Target, a bacterial stress-response A/B barrel domain-containing protein: MARVKHIALVQFKADTTPDQIDQVFSTLLDLSESIPGVEDFISGANNSPEGLAGGHTHAFVMTLTDAAARDAYLTHPEHQAFVQNYLPLIEKVTVVDFEL

Starting design, a 94-residue minibinder: NYYSLEEKKNAIASFTLTQILQFSPVTDEMKKIVQDMADNLDFDDEEKQKKDFRELVKKIVAVMPEEAAKEFAQNEPALEAQFLKIAEILKKAN

Predicted complex (target, then binder):
């Protein structure tokens, strides 16, 4: 079964504070450790000099054991609670998944 | 994985909100529209799922900014396909 990279580019709302952003990614890290099938999680603020971010200020990359694990993560109750709690902080998100 | 019906409804609602978030910030009105659709969704009836999603899109378009609404509506077929896939995954979560 091929591993899946789940990649999200996030634009936080202008009034979202640095502490709120830290809370979002700290909670995502906690999810990545508690939900079965998540092998790796990294995140960071955009520091690209090219001006090609489309307004996105942050990104994360998650590695799932396979497509079934990615689907289970996306539908997991803890993931859904995270989405509902943090939607108010987010202006937009762009997601790309691919298999290795 | 076993999910209760309530958990399945909450999951599809949250997924639909992330679909909207690709085009605009999610408002409280949009959350209510999505939750109402999810509460009435039948995970065993794909034809009803299609109808319910298309009705949701009409309601969301009516409350989106004009530019976002056009883009969201243009993507309805792809968004519907994604929605139906998630509904099928949730149907099988027992």
């Amino acid at each position: 079964m091929a591993r899946v990279k789940h990649i999200a580019l996030v634009q936080f709302k202008a009034d979202t504070t640095p502490d709120q952003i830290d809370q979002v990614f700290s909670t995502l890290l906690d999810l990545s450790e508690s939900i079965p099938g998540v092998e790796d999680f990294i995140s960071g603020a955009n520091n690209s000099p090219e001006g090609l971010a489309g307004g996105h200020t942050h990104a994360f990359v998650m590695t799932l054991t396979d497509a079934a694990a990615r689907d289970a993560y996306l539908t997991h109750p803890e993931h859904q609670a995270f989405v509902q709690n943090y939607l108010p902080l987010i202006e937009k998100v762009t997601v790309v998944d691919f298999e290795l | 994985n076993y999910y209760s019906l309530e958990e399945k409804k909450n999951a599809i609602a949250s997924f639909t909100l992330t679909q909207i978030l690709q085009f605009s910030p999610v408002t409280d009105e949009m959350k209510k529209i999505v939750q109402d659709m999810a509460d009435n969704l039948d995970f065993d009836d794909e034809e009803k799922q299609k109808k319910d999603f298309r009705e949701l899109v009409k309601k969301i378009v009516a409350v989106m900014p004009e530019e976002a609404a056009k883009e969201f509506a243009q993507n309805e077929p792809a968004l519907e396909a994604q929605f139906l896939k998630i509904a099928e995954i949730l149907k099988k979560a027992n």

The site on the target spans a helical surface, including Asp71, Thr75, Pro77, Gln80, Val83 and Leu87, and a strand running from Glu91 to Val95. The binder meets it with its first and fourth helices and nearby loops. Every structure and binding effect described here is calculated, not measured.

## Step 1

Q: What happens when the binder receives Ser24Met and Ile89Gln?

A: The pair is predicted to impair binding. Loop residue Ser24 grazes target Glu91, and Ile89, in helix 4, rests against target Asp71. The variant cannot be placed reliably, so the cause is unclear. The starting sequence remains the working design.

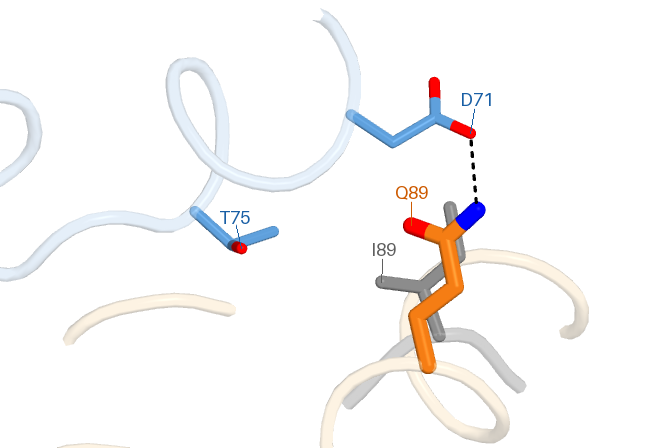
Ile89Gln near target Asp71 and Thr75, with the old side chain gray, the new one orange and target residues blue. These views use one predicted model apiece and draw its polar contacts as dashes; the text counts only contacts that most of the models share.

## Step 2

Q: How do Asn10Thr and Lys85Arg fare together?

A: Predicted binding is essentially unchanged, and neither edit is kept. In helix 1, Asn10 brushes target Gln80 and Gln84, while threonine brushes only Gln84. In helix 4, Arg85 gains a salt bridge with target Asp71 but, like lysine, sits near the positive target Arg70. A loss and a gain may cancel.

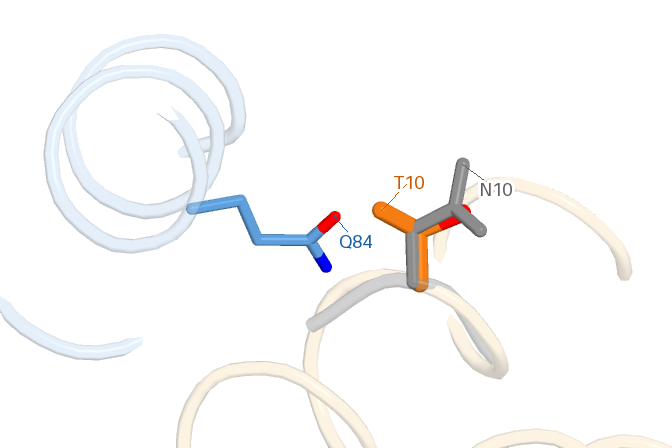
Asn10Thr beside target Gln84.

## Step 3

Q: What if Lys85Arg comes with Asn1Gln?

A: This combination is predicted to improve binding and becomes the working design. Neither residue at the binder's first position holds a steady contact. Arg85 again pairs its guanidinium group with target Asp71, despite target Arg70 nearby. That bridge is the likelier explanation, though the edit is not tested alone.

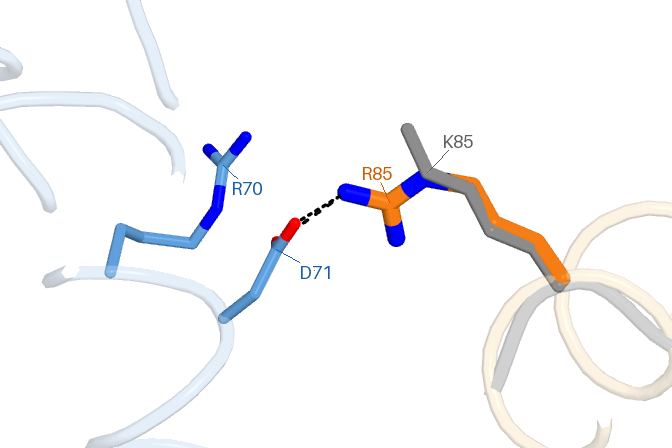
Lys85Arg with target Arg70 and Asp71.

## Step 4

Q: What does Asn10Thr do by itself?

A: It is predicted to impair binding and is dropped. In the working design, Asn10 lies against target Gln80; threonine gives this up and only skims target Gln84. The branched side chain probably lacks the reach, which fits the cancellation suggested in step 2.

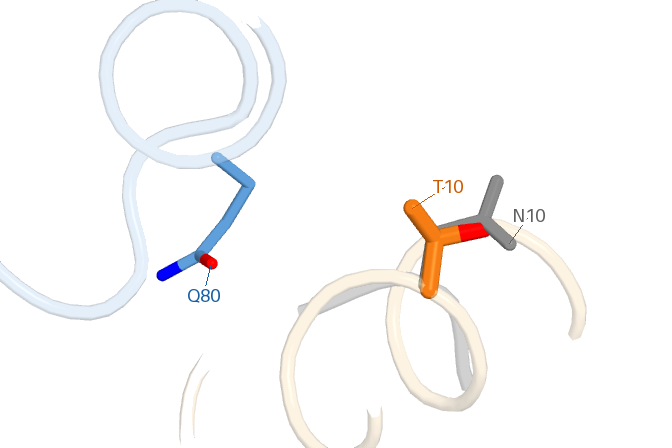
Asn10Thr beside target Gln80.

## Step 5

Q: What follows from Leu21Phe and Gln22Asp in helix 1?

A: The edits are predicted to impair binding severely and are discarded. Leu21 nestles among target Leu87, Ile90, Lys92 and Val93, with a backbone hydrogen bond to Val93, which binder Gln22 also touches. No dependable complex emerges. A ring may crowd this spot, or a carboxylate may suit the nonpolar valine poorly.

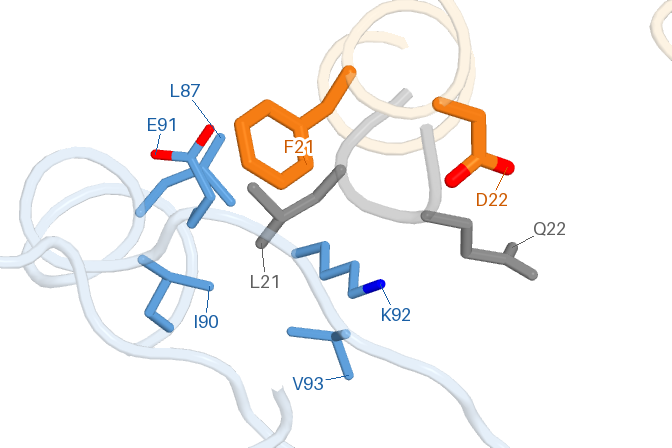
Leu21Phe and Gln22Asp near target Leu87 and Ile90 through Val93.

## Step 6

Q: How does helix 1 respond to Ser14Gly and Leu17Gln?

A: Together they are predicted to impair binding greatly, so neither stays. Ser14 contacts target Gln80, and Leu17 covers target Leu87. The variant's position is uncertain, but glycine tends to loosen helices, and glutamine brings a polar amide to a greasy contact.

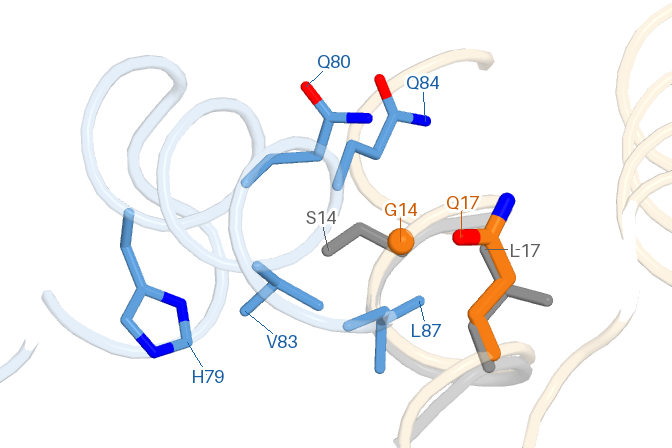
Ser14Gly and Leu17Gln near target Gln80, Val83 and Leu87.

## Step 7

Q: What is the effect of Leu17Trp with Pro25Tyr?

A: Predicted binding holds about level, and the working design stands. Trp17 keeps target Leu87 and adds Gln84. In the loop, Tyr25 keeps target Glu91, reaches Lys13 and forms a backbone hydrogen bond with Glu91. Elsewhere, binder Ser14 and Lys31 gain contacts, while Leu21 loses target Lys92. The broader interface brings no evident advantage.

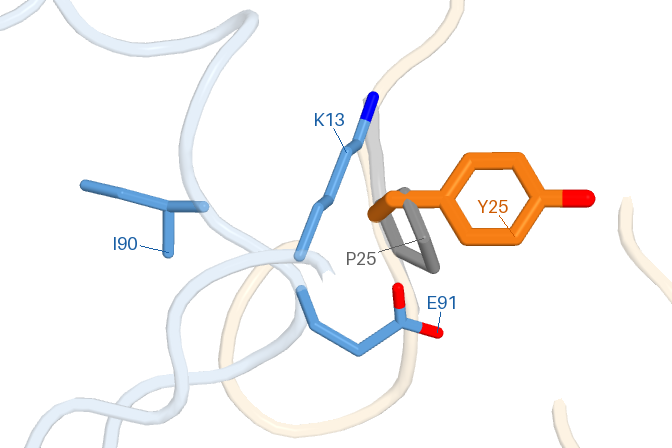
Pro25Tyr with target Lys13, Ile90 and Glu91.

## Step 8

Q: Where do Val26Tyr and Lys31Leu lead?

A: They are predicted to impair binding sharply and are set aside. Loop residue Val26 leans on target Leu87, while Lys31, in helix 2, just reaches target Gln84. With no trustworthy arrangement for the variant, crowding by tyrosine is only a possibility.

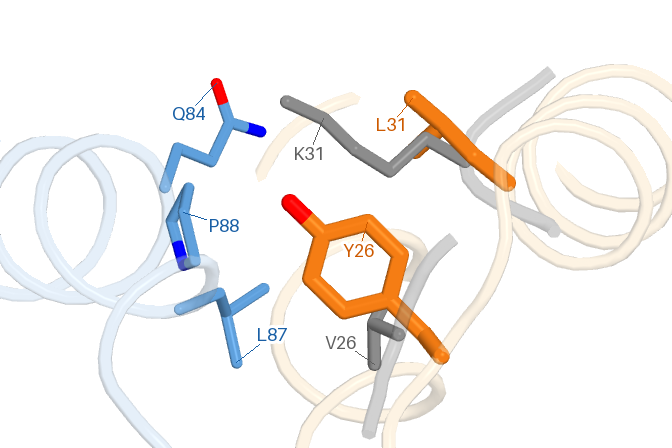
Val26Tyr and Lys31Leu near target Gln84, Leu87 and Pro88.

## Step 9

Q: What comes of combining Glu7Arg, Leu21Met, Val26Met and Ile86Leu?

A: The set is predicted to impair binding heavily, and none is kept. Beforehand, Glu7 grazes target Pro77, Leu21 and Val26 share target Leu87, and Ile86 meets target Thr75. The new complex is unresolved. Flexible methionines might fit less snugly, but no edit can be singled out.

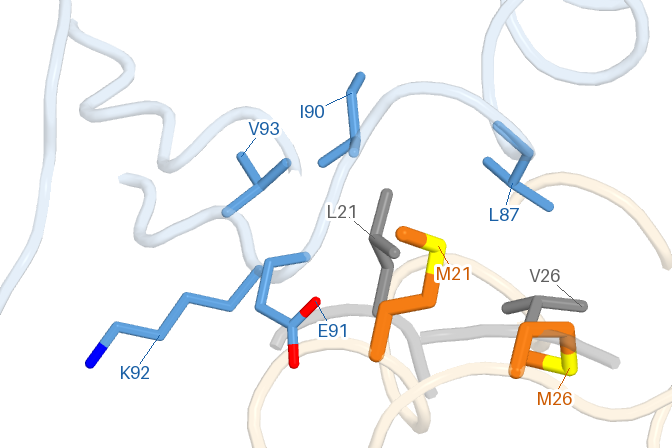
Leu21Met and Val26Met near target Leu87 and Ile90 through Val93.

## Step 10

Q: What does Ser14Gly do alone?

A: It is predicted to impair binding and is not adopted. Serine's firm contact with target Gln80 gives way to faint ones with Gln80, Val83 and Gln84. New backbone hydrogen bonds, from binder Asn10 to target Gln84 and binder Phe15 to target Gln80, apparently fail to compensate. The loss is smaller than in step 6, suggesting that Leu17Gln also costs something there.

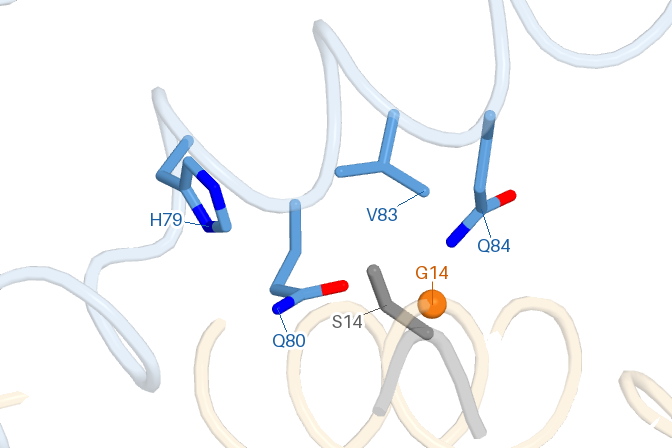
Ser14Gly near target Gln80, Val83 and Gln84.

## Step 11

Q: How does Thr18Val, in helix 1, turn out?

A: This edit is predicted to improve binding and joins the working design. Both residues sit against target Val83. Valine has nearly threonine's shape, with a methyl in place of the hydroxyl, so it probably matches this nonpolar neighbor better.

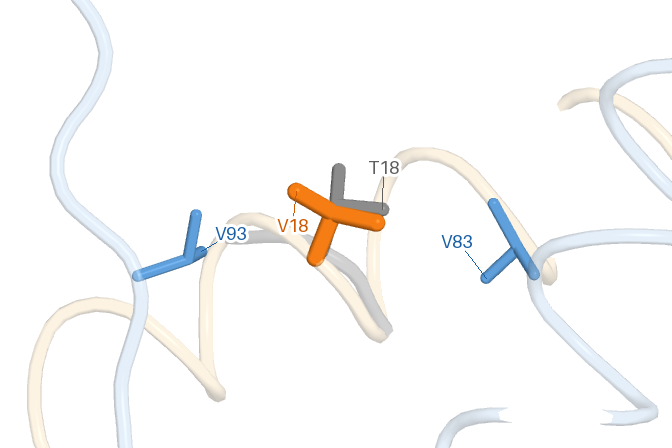
Thr18Val with target Val83 and Val93.

## Step 12

Q: What about Tyr3Lys in the binder's opening loop?

A: Lysine is predicted to impair binding, so tyrosine stays. Tyr3 lies against target Pro77, whereas Lys3 finds no lasting partner. The proline ring likely favors a hydrophobic neighbor over a flexible, charged one.

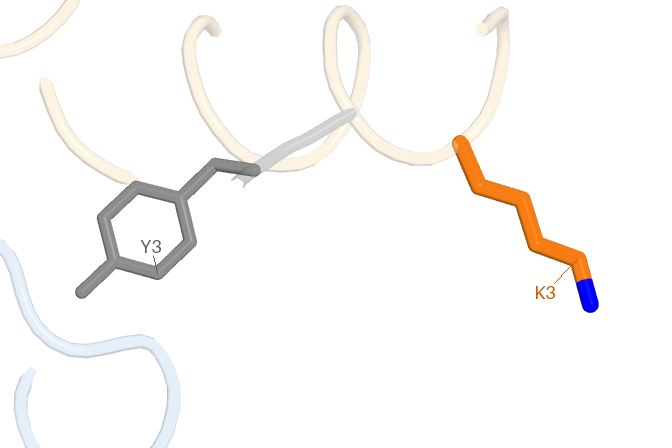
Tyr3Lys, with the old binder laid onto the new pose and no target residue close enough to draw.

## Step 13

Q: What results from Ala11Ile, Leu21Val, Ser24Ala and Lys31Glu?

A: As a group they are predicted to improve binding, and all enter the working design. In helix 1, Ile11 extends alanine's contact with target Thr75 to Gln80. Val21 loses target Lys92 but retains Leu87, Ile90 and Val93, including the backbone bond. Ala24 still skims target Glu91, Glu31 leaves target Gln84, and binder Ser14 loses a hydrogen bond to Gln84. Fuller packing by Ile11 is plausible as a cause, but is not isolated.

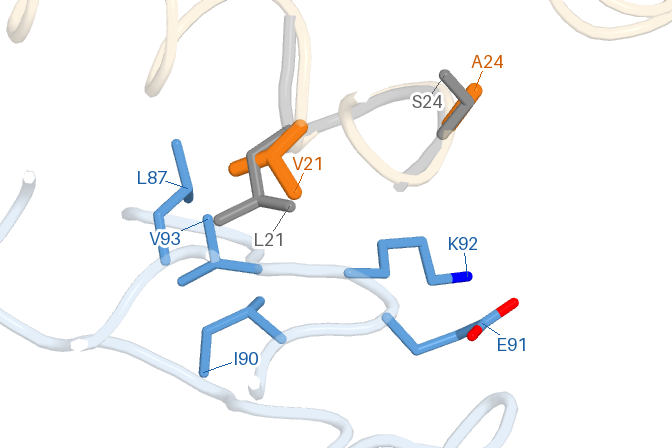
Leu21Val and Ser24Ala near target Leu87 and Ile90 through Val93.

## Step 14

Q: What do Tyr3Leu and Ala81Lys bring?

A: The two are predicted to improve binding and are carried into the working design. Leu3 preserves the hydrophobic contact with target Pro77, while binder position 81, in helix 4, has no stable partner before or after. These contacts do not account for the gain.

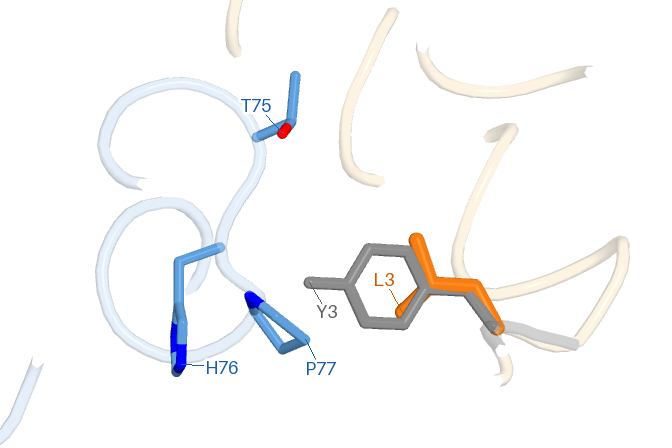
Tyr3Leu beside target Thr75, His76 and Pro77.

## Step 15

Q: How do Asn10Thr and Leu17Gln behave as a pair?

A: They are predicted to impair binding substantially and are left out. Thr10 keeps target Gln80 this time, and Gln17 still meets target Leu87. With the partners unchanged, the cost may lie in contact quality, such as an amide covering a hydrophobic side chain.

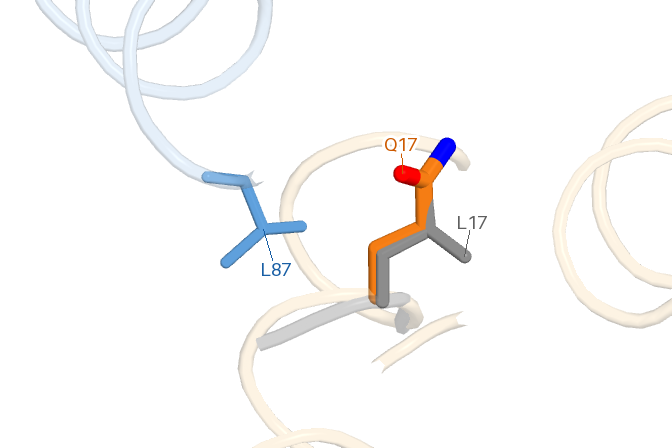
Leu17Gln beside target Leu87.

## Step 16

Q: And when Leu17Gln accompanies Ile11Ala?

A: This pairing is predicted to impair binding, so the working design is retained. Ile11 spans target Thr75, Pro77 and Gln80; alanine loses Pro77 and scarcely reaches the others. Gln17 remains against target Leu87. Lost nonpolar surface at either position could be responsible.

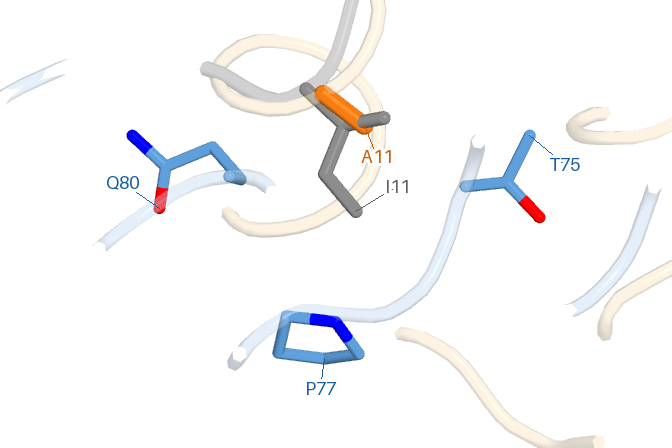
Ile11Ala near target Thr75, Pro77 and Gln80.

## Step 17

Q: What happens with Ile11Val and Val21Tyr?

A: The edits are predicted to impair binding drastically and are not kept. Ile11 covers target Thr75, Pro77 and Gln80, and Val21 fits against target Leu87, Ile90 and Val93. The variant has no convincing placement. As in step 5, a ring at binder position 21 may be too bulky, though shortening Ile11 could contribute.

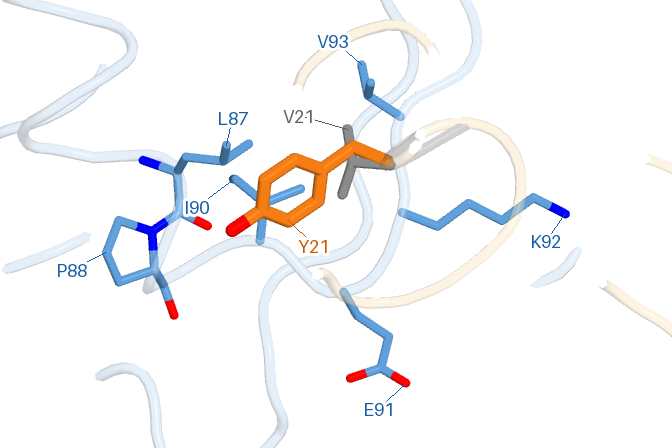
Val21Tyr, laid onto the earlier design's pose, near target Leu87 and Ile90 through Val93.

## What the target wants

The best design overall comes from step 14. It carries Asn1Gln, Tyr3Leu, Ala11Ile, Thr18Val, Leu21Val, Ser24Ala, Lys31Glu, Ala81Lys and Lys85Arg, and is predicted to bind far better than the start, with a confidently modelled interface.

Its sequence: QYLSLEEKKNIIASFTLVQIVQFAPVTDEMEKIVQDMADNLDFDDEEKQKKDFRELVKKIVAVMPEEAAKEFAQNEPALEKQFLRIAEILKKAN

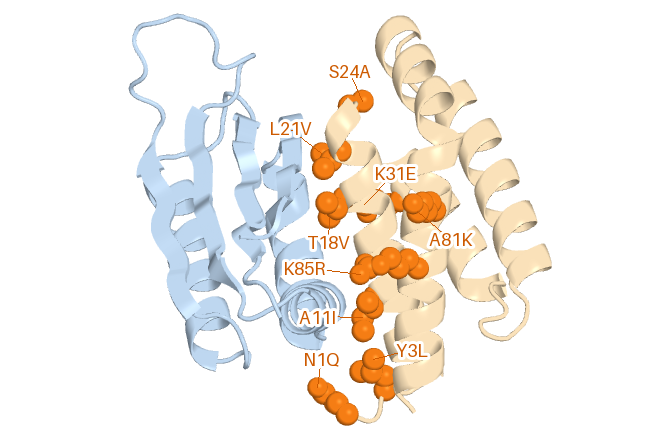
The final complex, with the target pale blue, the binder pale orange and side chains that differ from the start as orange spheres.

The predictions favor hydrophobic binder residues along the target's helical surface: leucine at 3 against Pro77, isoleucine at 11 across Thr75, Pro77 and Gln80, leucine at 17 against Leu87, and valine at 18 against Val83. Compact aliphatic residues suit binder positions 21 and 26 around target Leu87, with the backbone at 21 bonded to target Val93.

Among polar contacts, they favor binder Asn10 and Ser14 at target Gln80, and probably Arg85 bridging to target Asp71. Binder Ile86 and Leu90 against target Thr75, and Ile89 against target Asp71, complete the helix 4 contact.

Single edits argue against lysine at binder position 3, threonine at 10 and glycine at 14. Combined edits also caution, less directly, against glutamine at 17 and aromatic rings or methionine at 21 and 26.